# Side-chain swaps in an antibody Fv against regulator of ribonuclease activity B

The target is regulator of ribonuclease activity B from Pseudoalteromonas atlantica.

Target sequence: MSTEEQAEWFEFNQETVEALIEDGSDSTKPHTIEYHFAGDDFDVLEKAAVDAFKAGFEVGDAEELMLDDGGTIFCFDAVVERLLDVDLINADTVKLLAIAQKQNVQFDGWGTYFIES

Starting Fv, numbered sequentially along each chain: VH: EVQLVQSGAEVKKPGASVKVSCKASGYTFTIYWMHWVRQAPGQGLEWIGGINPRNGKTYYRRKFQGRVTMTADTSTSTVYMELSSLRSEDTAVYYCARPNWIRPGPGGPPAYWGQGTLVTVSS VL: DVQVTQSPSSLSASVGDRVTITCRSSQSLLYSNGRNYLSWYLHKPGKAPQLLIYDASNRASGVPDRFSGSGSGTDFTLTISSLQPEDFATYYCLQYYYIPYTFGQGTKVEIK

Computed backbone of the complex, before any changes:
Amino acid sequence: MSTEEQAEWFEFNQETVEALIEDGSDSTKPHTIEYHFAGDDFDVLEKAAVDAFKAGFEVGDAEELMLDDGGTIFCFDAVVERLLDVDLINADTVKLLAIAQKQNVQFDGWGTYFIES
Amino acid sequence: EVQLVQSGAEVKKPGASVKVSCKASGYTFTIYWMHWVRQAPGQGLEWIGGINPRNGKTYYRRKFQGRVTMTADTSTSTVYMELSSLRSEDTAVYYCARPNWIRPGPGGPPAYWGQGTLVTVSS
Amino acid sequence: DVQVTQSPSSLSASVGDRVTITCRSSQSLLYSNGRNYLSWYLHKPGKAPQLLIYDASNRASGVPDRFSGSGSGTDFTLTISSLQPEDFATYYCLQYYYIPYTFGQGTKVEIK
Repeated sequence: MSTEEQAEWFEFNQETVEALIEDGSDSTKPHTIEYHFAGDDFDVLEKAAVDAFKAGFEVGDAEELMLDDGGTIFCFDAVVERLLDVDLINADTVKLLAIAQKQNVQFDGWGTYFIES
Repeated sequence: EVQLVQSGAEVKKPGASVKVSCKASGYTFTIYWMHWVRQAPGQGLEWIGGINPRNGKTYYRRKFQGRVTMTADTSTSTVYMELSSLRSEDTAVYYCARPNWIRPGPGGPPAYWGQGTLVTVSS
Repeated sequence: DVQVTQSPSSLSASVGDRVTITCRSSQSLLYSNGRNYLSWYLHKPGKAPQLLIYDASNRASGVPDRFSGSGSGTDFTLTISSLQPEDFATYYCLQYYYIPYTFGQGTKVEIK
């Protein structure tokens, strides 16, 4: 189950890194990579944030968001500076999926801000 | 260069459905969400929703939930928006638009826009 | 839904004028990464909207430097330092922190 999820994220990571470089993001510069976590329990999500901090990521406090249907969700980002290198992002993903599984929260993928050459 | 080319104008009667297409080129189709925004005559811009073409995940503004369906065809790099049970207030120009970077969820603000598709609903 | 409200709804100005448009959000748009998820658009009849400013203060590619954005949290400002003939248009802010994304009602900038 987690092995299959990991393989899907590795495929996404490779496609995304390749596309960003092909679309012209400056691969010679570190990008701010923001890994997104979400969950429906604030205290549980805060434990995941602590684990991410201990694993070497910058983290903010968990934040509450209102959904359009009236429900709530909590989220935080684990942030790191990385070259757009799929091996580095996959290594981060392994750590962060393990944290998400341990704390029973969602790992929602990652994003970055395009760096123009 | 990024290009979004939409299907042509449509004239519909109340109660019908319309399906607008948006063909993308010049970038990797599957890694960016596609948004839909409309403008009715004399009105402002209104976000309708968005789709992740990789996995088909959608978010719809609540007022359109149940009437709108967004789909993506990765083999043709085309996104579709279908709006059913049309009313005269659905008369608008409909735009597809792509954000200029990748983020979790629907991404950033729409940045690259299609030319617009006028949908006219009249009896 | 998060509401964003623009002021003024319309204004008349001359070429060369400094124009200021404000956008107020019912909820803070400042995320924990330090970014404000508020953008500004220019829209002319018959044309697609054009992104001017993203993340409150960043100019989009190809946008002239007479356009600038500022503000944080709930209060944001678009400034056009010296209005040009091509700038007569309707301007919209957009919040993209909460789903659904919501536009302001628009500010029409007309020639005096």

All structures and effects on binding below are computed predictions, plausible estimates rather than measurements.

## 1. VH I102T and VL Y97K

VH Ile102 in CDR-H3 rests against target Leu20, and VL Tyr97 in CDR-L3 hydrogen-bonds to target Glu63. With both swaps, predicted affinity increases, and the mutant becomes the baseline. Thr102 makes a main-chain hydrogen bond with target Thr112, while Lys97 forms a salt bridge with Glu63 and lies against target Leu65. Lysine plausibly suits an acid beside a hydrophobic residue, but neither swap can be credited alone.

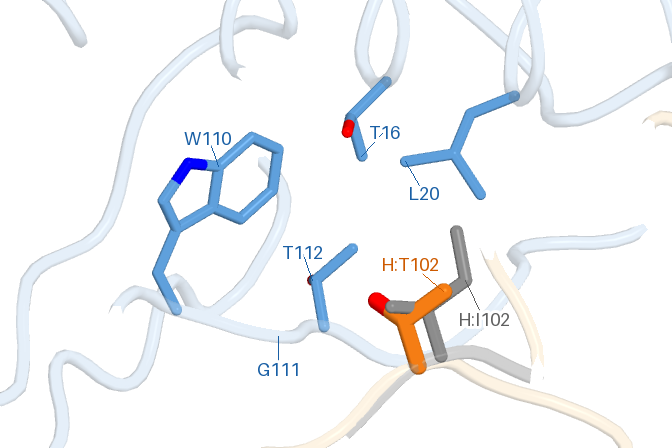
VH I102T, with the old side chain gray, the new one orange, and target residues including Leu20 and Thr112 blue. These views use one predicted model apiece and draw its polar contacts as dashes; some don't hold up in repeat predictions, and the text doesn't count them.

## 2. VH Y32K

VH Tyr32 in CDR-H1 only grazes target Leu20, Asp23 and Phe114. The lysine mutant ranks about level with the baseline and is not kept. Lys32 finds no lasting partner, and nearby VH residues shift from target Ala19 toward Glu15. The ring appears to contribute little.

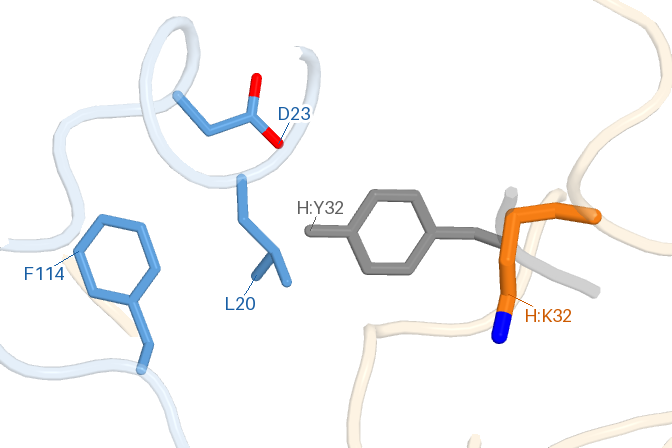
VH Y32K with target Leu20, Asp23 and Phe114.

## 3. VL N33K and VL P100H

VL Asn33 in CDR-L1 hydrogen-bonds to target Glu34 and Asp77, while VL Pro100 in CDR-L3 brushes target Asp68. This mutant ranks far lower, and its position on the target is uncertain. Lysine may be too long to replace asparagine despite the nearby acids, or losing proline may loosen CDR-L3.

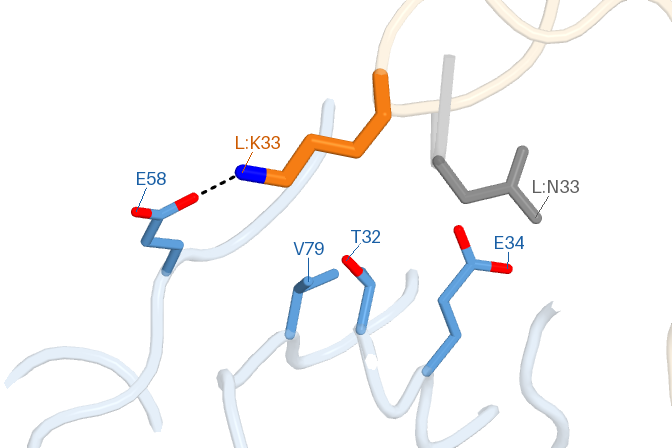
VL N33K, with the baseline overlaid on the mutant's pose, near target Thr32, Glu34, Glu58 and Val79.

## 4. VL I99V

The swap trims a methyl group from VL Ile99, a CDR-L3 residue touching target Asp68. Predicted affinity is essentially unchanged, and isoleucine stays. Valine still reaches Asp68, so the extra carbon seems dispensable.

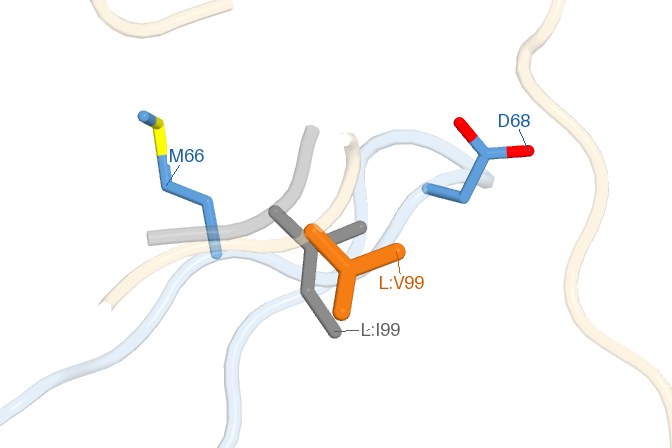
VL I99V with target Met66 and Asp68.

## 5. VH Y27F and VL S32K

VH Tyr27 in CDR-H1 makes marginal contact with target Asp23. VL Ser32 in CDR-L1 sits against target Gly60 and Glu63, hydrogen-bonding to the latter through its backbone. Predicted affinity is much lower for the pair, and no reliable binding mode emerges. Crowding by lysine at the serine's close-fitting site is a likelier cause than the lost tyrosine hydroxyl, though the two are not separated.

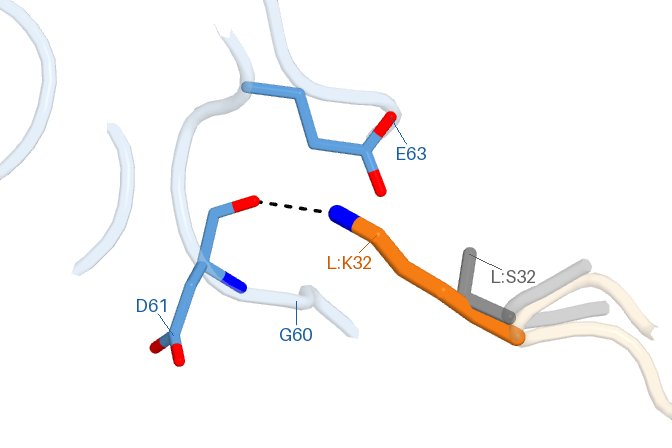
VL S32K, with the baseline overlaid on the mutant's pose, near target Gly60, Asp61 and Glu63.

## 6. VL Y31R and VL D55R

VL Tyr31 in CDR-L1 lies across target Glu63 and Asp77, and VL Asp55 in CDR-L2 hydrogen-bonds to target Tyr113. The double arginine mutant ranks far below the baseline and cannot be placed with confidence. Positive charge apparently does not make up for losing a fitted ring and a hydrogen-bond acceptor together, even on an acidic target.

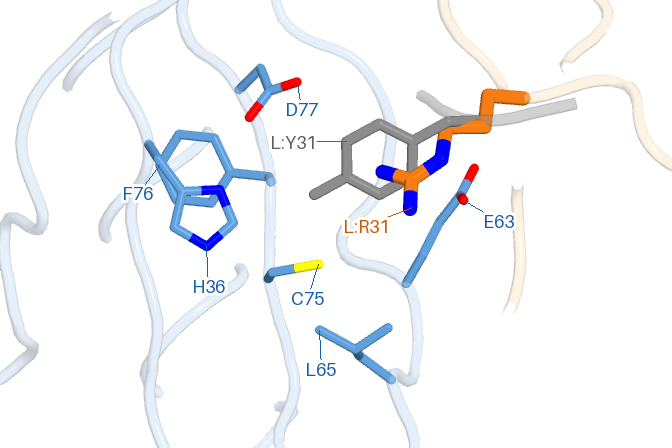
VL Y31R with target residues including Glu63, Leu65 and Asp77.

## 7. VH I31N and VL N58V

VH Ile31 in CDR-H1 contacts Ala19 on a target helix, whereas VL Asn58 in CDR-L2 has no regular partner. Predicted affinity decreases sharply, and the modelled complex is unreliable. Putting a polar amide at a hydrophobic contact is a reasonable explanation, but the VL swap may contribute too.

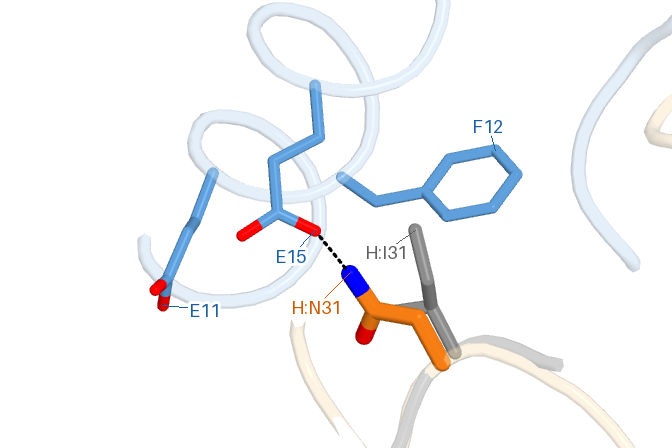
VH I31N, with the baseline overlaid on the mutant's pose, near target Glu11, Phe12 and Glu15.

## 8. VH R54Y and VL R35K

VH Arg54 in CDR-H2 leans on target Phe12. VL Arg35 in CDR-L1 forms a salt bridge with target Glu34 and lies against target Tyr113, also hydrogen-bonding to it. The mutant ranks lower. Lys35 keeps the salt bridge but loses Tyr113, and Tyr54 merely skims the target around Phe12. Either arginine's flat, charged tip could be what is missed.

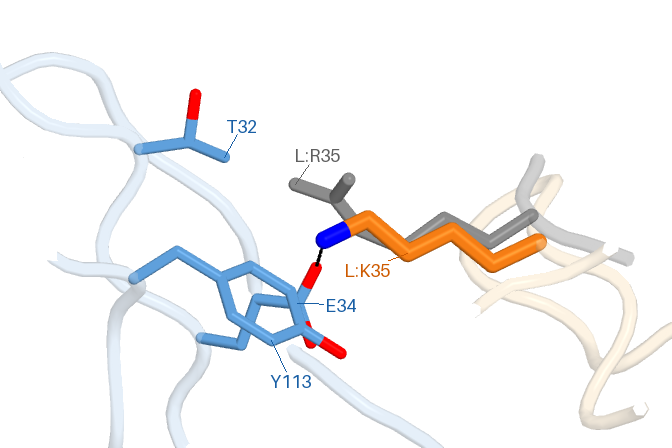
VL R35K with target Thr32, Glu34 and Tyr113.

## 9. VL N58W

Tryptophan replaces VL Asn58, which makes no persistent contact with the target. Predicted affinity is lower. Trp58 gains no stable partner, and the salt bridge from VL Arg35 to target Glu34 disappears. The bulky ring may act indirectly by disturbing neighboring loops.

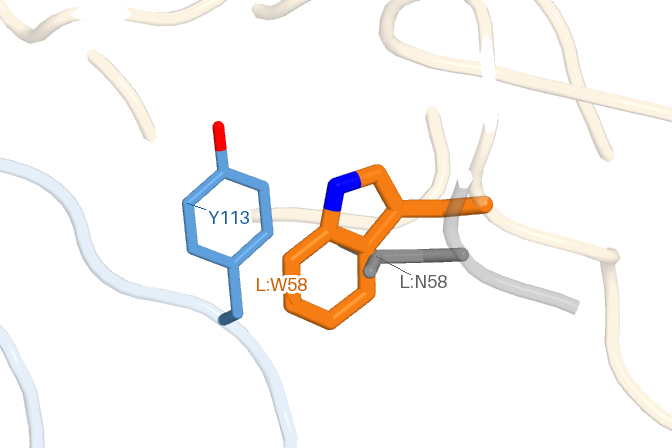
VL N58W with target Tyr113.

## 10. VH R54Y

VH Arg54, which rests on target Phe12, is now swapped alone. The result is a large decrease in predicted affinity. Tyr54 touches Phe12 and hydrogen-bonds to target Glu11 and the Glu8 backbone, but contacts elsewhere with target Ala19, Gly60 and Asp68 are lost. This acidic stretch probably favors a positive side chain. The swap could therefore account for the decline in mutant 8 without any harm from VL R35K.

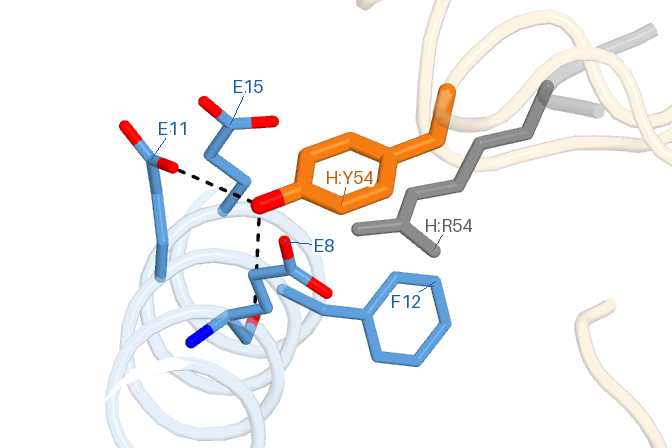
VH R54Y with target Glu8, Glu11, Phe12 and Glu15.

## 11. VL Y98V

VL Tyr98 in CDR-L3 covers target Leu65. With valine, the ranking hardly moves, and tyrosine is retained. Val98 also meets Leu65, suggesting that a smaller hydrophobic side chain is enough.

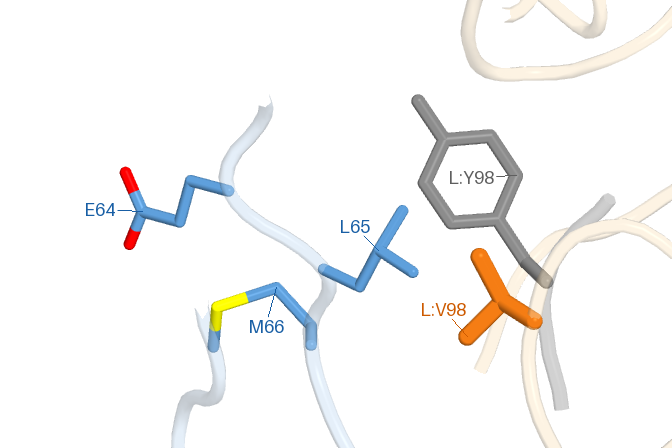
VL Y98V with target Glu64, Leu65 and Met66.

## 12. VL R35I

This swap removes the charge of VL Arg35, the partner of target Glu34 and Tyr113. Predicted affinity decreases. Ile35 scarcely reaches either residue and can form neither the salt bridge nor the hydrogen bond, which probably explains the loss.

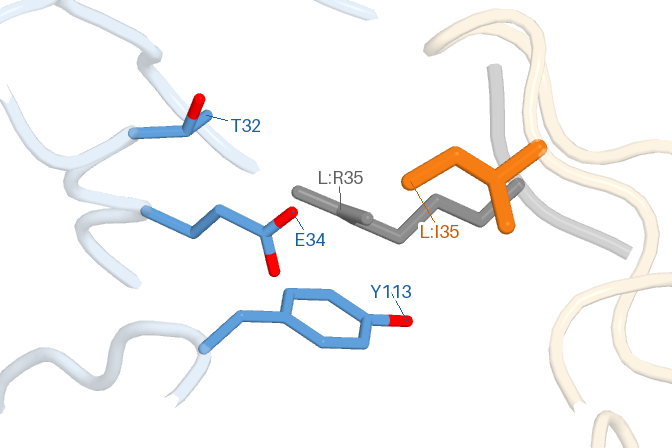
VL R35I with target Thr32, Glu34 and Tyr113.

## 13. VH W101A

VH Trp101 in CDR-H3 presses against target Thr112 and Tyr113. The alanine mutant ranks higher and becomes the baseline. Ala101 still touches Tyr113, and VH Arg103 now joins it there. VH Tyr59 also gains target Met66, while VL Tyr31 moves from target Glu63 to Leu65. Removing the large ring may let the surrounding loops settle more favorably on the target.

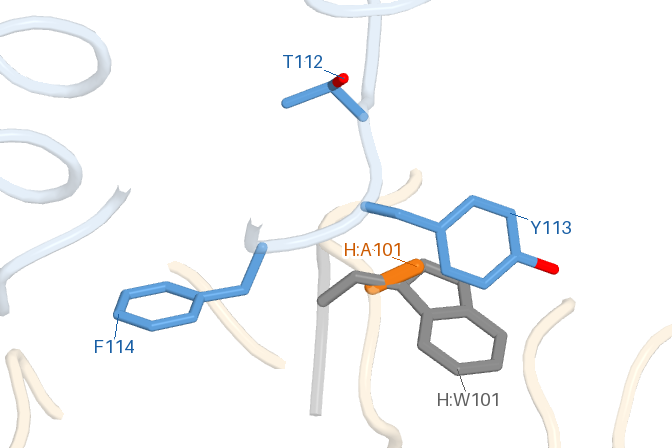
VH W101A with target Thr112, Tyr113 and Phe114.

## 14. VH G107Q

Glutamine adds a side chain at VH Gly107, a CDR-H3 position with no consistent target contact. Predicted affinity is higher, and the swap is carried forward. Gln107 only brushes target Leu65 and Met66, but adjacent VH Pro106 now rests on Met66. Replacing a flexible glycine may steady the loop in a useful shape.

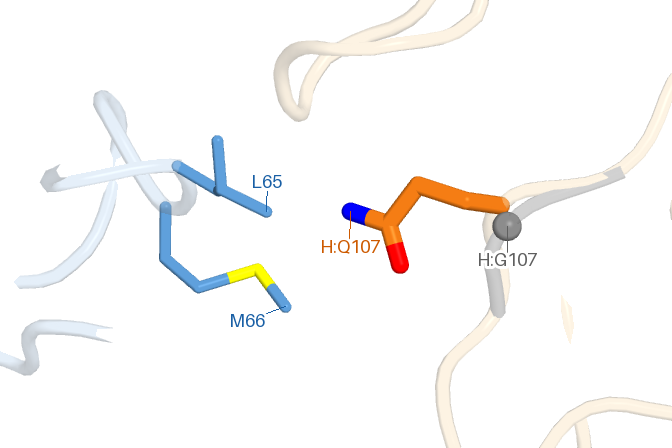
VH G107Q with target Leu65 and Met66.

## 15. VL I99V

In the current baseline, VL Ile99 touches target Met66 and makes main-chain hydrogen bonds with target Leu65 and Leu67. Valine again leaves predicted affinity about the same and is not adopted. It preserves all these contacts, as expected if backbone pairing matters more than the choice between two β-branched side chains.

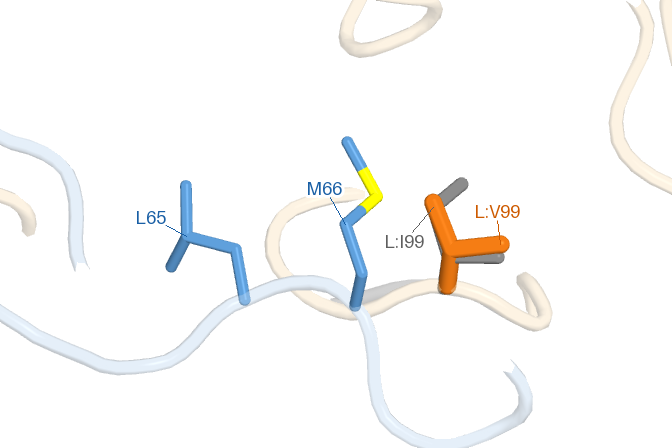
VL I99V with target Leu65 and Met66.

## 16. VL R35I

VL Arg35 still pairs with target Glu34 and lies against target Tyr113 when this swap is repeated on the updated baseline. The mutant again ranks lower. Isoleucine makes only glancing contact with both residues, reinforcing the inference that this site needs reach and positive charge.

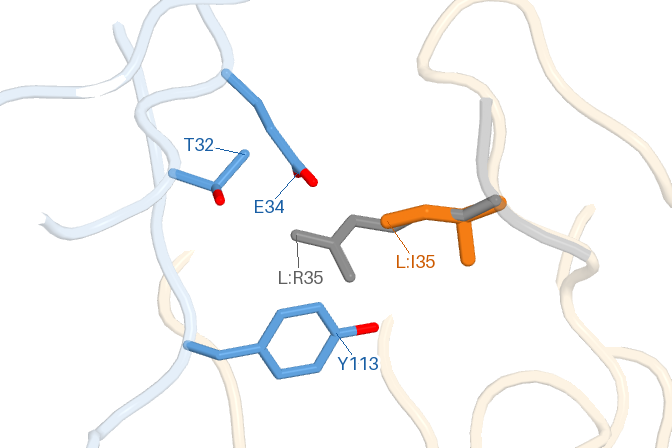
VL R35I beside target Thr32, Glu34 and Tyr113.

## 17. VL Y54V

VL Tyr54, a framework residue, sits against target Tyr113. Predicted affinity is far lower with valine. Val54 still touches Tyr113, but VH Tyr59 loses target Met66 and VH Arg62 loses contacts with target Asp68. The broad ring may help orient the whole Fv, although the local contacts alone do not explain so large a drop.

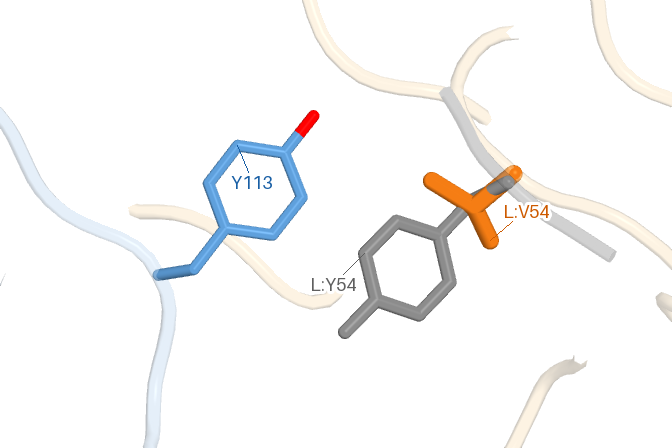
VL Y54V with target Tyr113.

## 18. VH P110N and VL Y101L

Neither VH Pro110 in CDR-H3 nor VL Tyr101 in CDR-L3 steadily engages the target. Together the swaps increase predicted affinity, and both enter the baseline. The new residues also lack lasting target partners, and VH Pro106 loses target Met66, so the contacts do not explain the gain. A change in loop shape or VH–VL packing from either swap is possible.

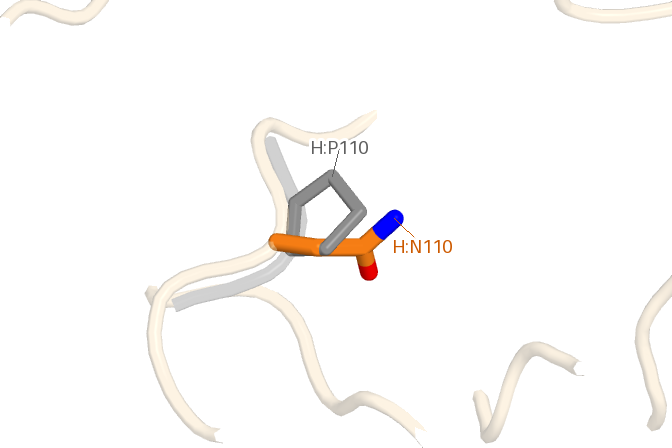
VH P110N, with no target residue near enough to be drawn.

## 19. VL Y98L

VL Tyr98 now spans target Leu65 and Leu67. The leucine mutant ranks on a par with the baseline, which stays in place. Leu98 keeps only the Leu65 contact. As with valine, nonpolar contact with that residue appears sufficient.

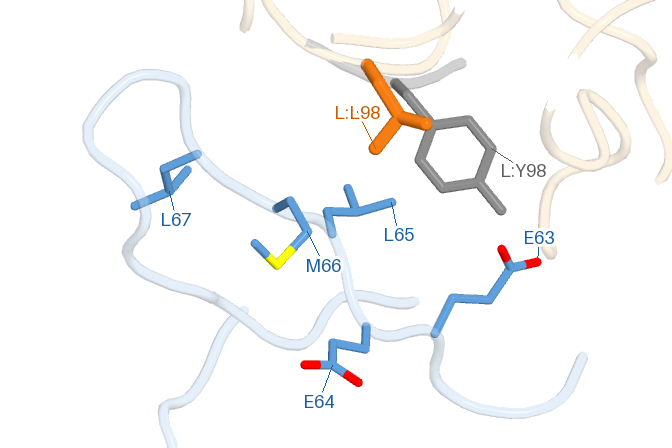
VL Y98L with target residues Glu63 through Leu67.

## Final design and what the target favors

The best design is mutant 18, which ranks far higher than the starting Fv and has a confidently predicted interface. It carries VH W101A, I102T, G107Q and P110N, with VL Y97K and Y101L.

Final sequence: VH: EVQLVQSGAEVKKPGASVKVSCKASGYTFTIYWMHWVRQAPGQGLEWIGGINPRNGKTYYRRKFQGRVTMTADTSTSTVYMELSSLRSEDTAVYYCARPNATRPGPQGPNAYWGQGTLVTVSS VL: DVQVTQSPSSLSASVGDRVTITCRSSQSLLYSNGRNYLSWYLHKPGKAPQLLIYDASNRASGVPDRFSGSGSGTDFTLTISSLQPEDFATYYCLQYKYIPLTFGQGTKVEIK

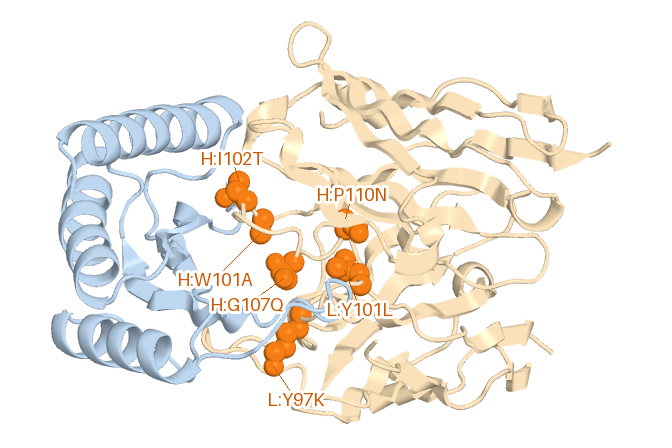
The final complex, with the target pale blue, the binder pale orange, and side chains that differ from the start as orange spheres.

The predictions favor positive charges placed at particular target acids: VL Arg35 and VH Arg103 at Glu34, VL Lys97 at Glu63, and VH Arg54 at Glu15 beside Phe12. Single swaps support VL Arg35 and VH Arg54 most directly. Around target Tyr113, they favor an aromatic ring at VL 54 and a small side chain at VH 101, with VL Asp55 supplying a hydrogen bond. In the same CDR-H3 loop, Thr102 pairs with the target backbone, and glutamine is preferred to glycine at VH 107.

Along target Leu65 to Asp68, CDR-L3 supplies backbone hydrogen bonds and nonpolar contact, and VL 98 and 99 tolerate smaller hydrophobic residues. VH Ile31 provides a hydrophobic partner for target Ala19 and Leu20.

The predictions disfavor isoleucine at VL 35, tyrosine at VH 54, valine at VL 54 and tryptophan at VL 58. Paired swaps, with less certainty about the cause, also argue against a polar residue at VH 31 and long basic residues at VL 31, 32, 33 and 55. On this acidic target, added positive charge appears useful only where the side chain also fits.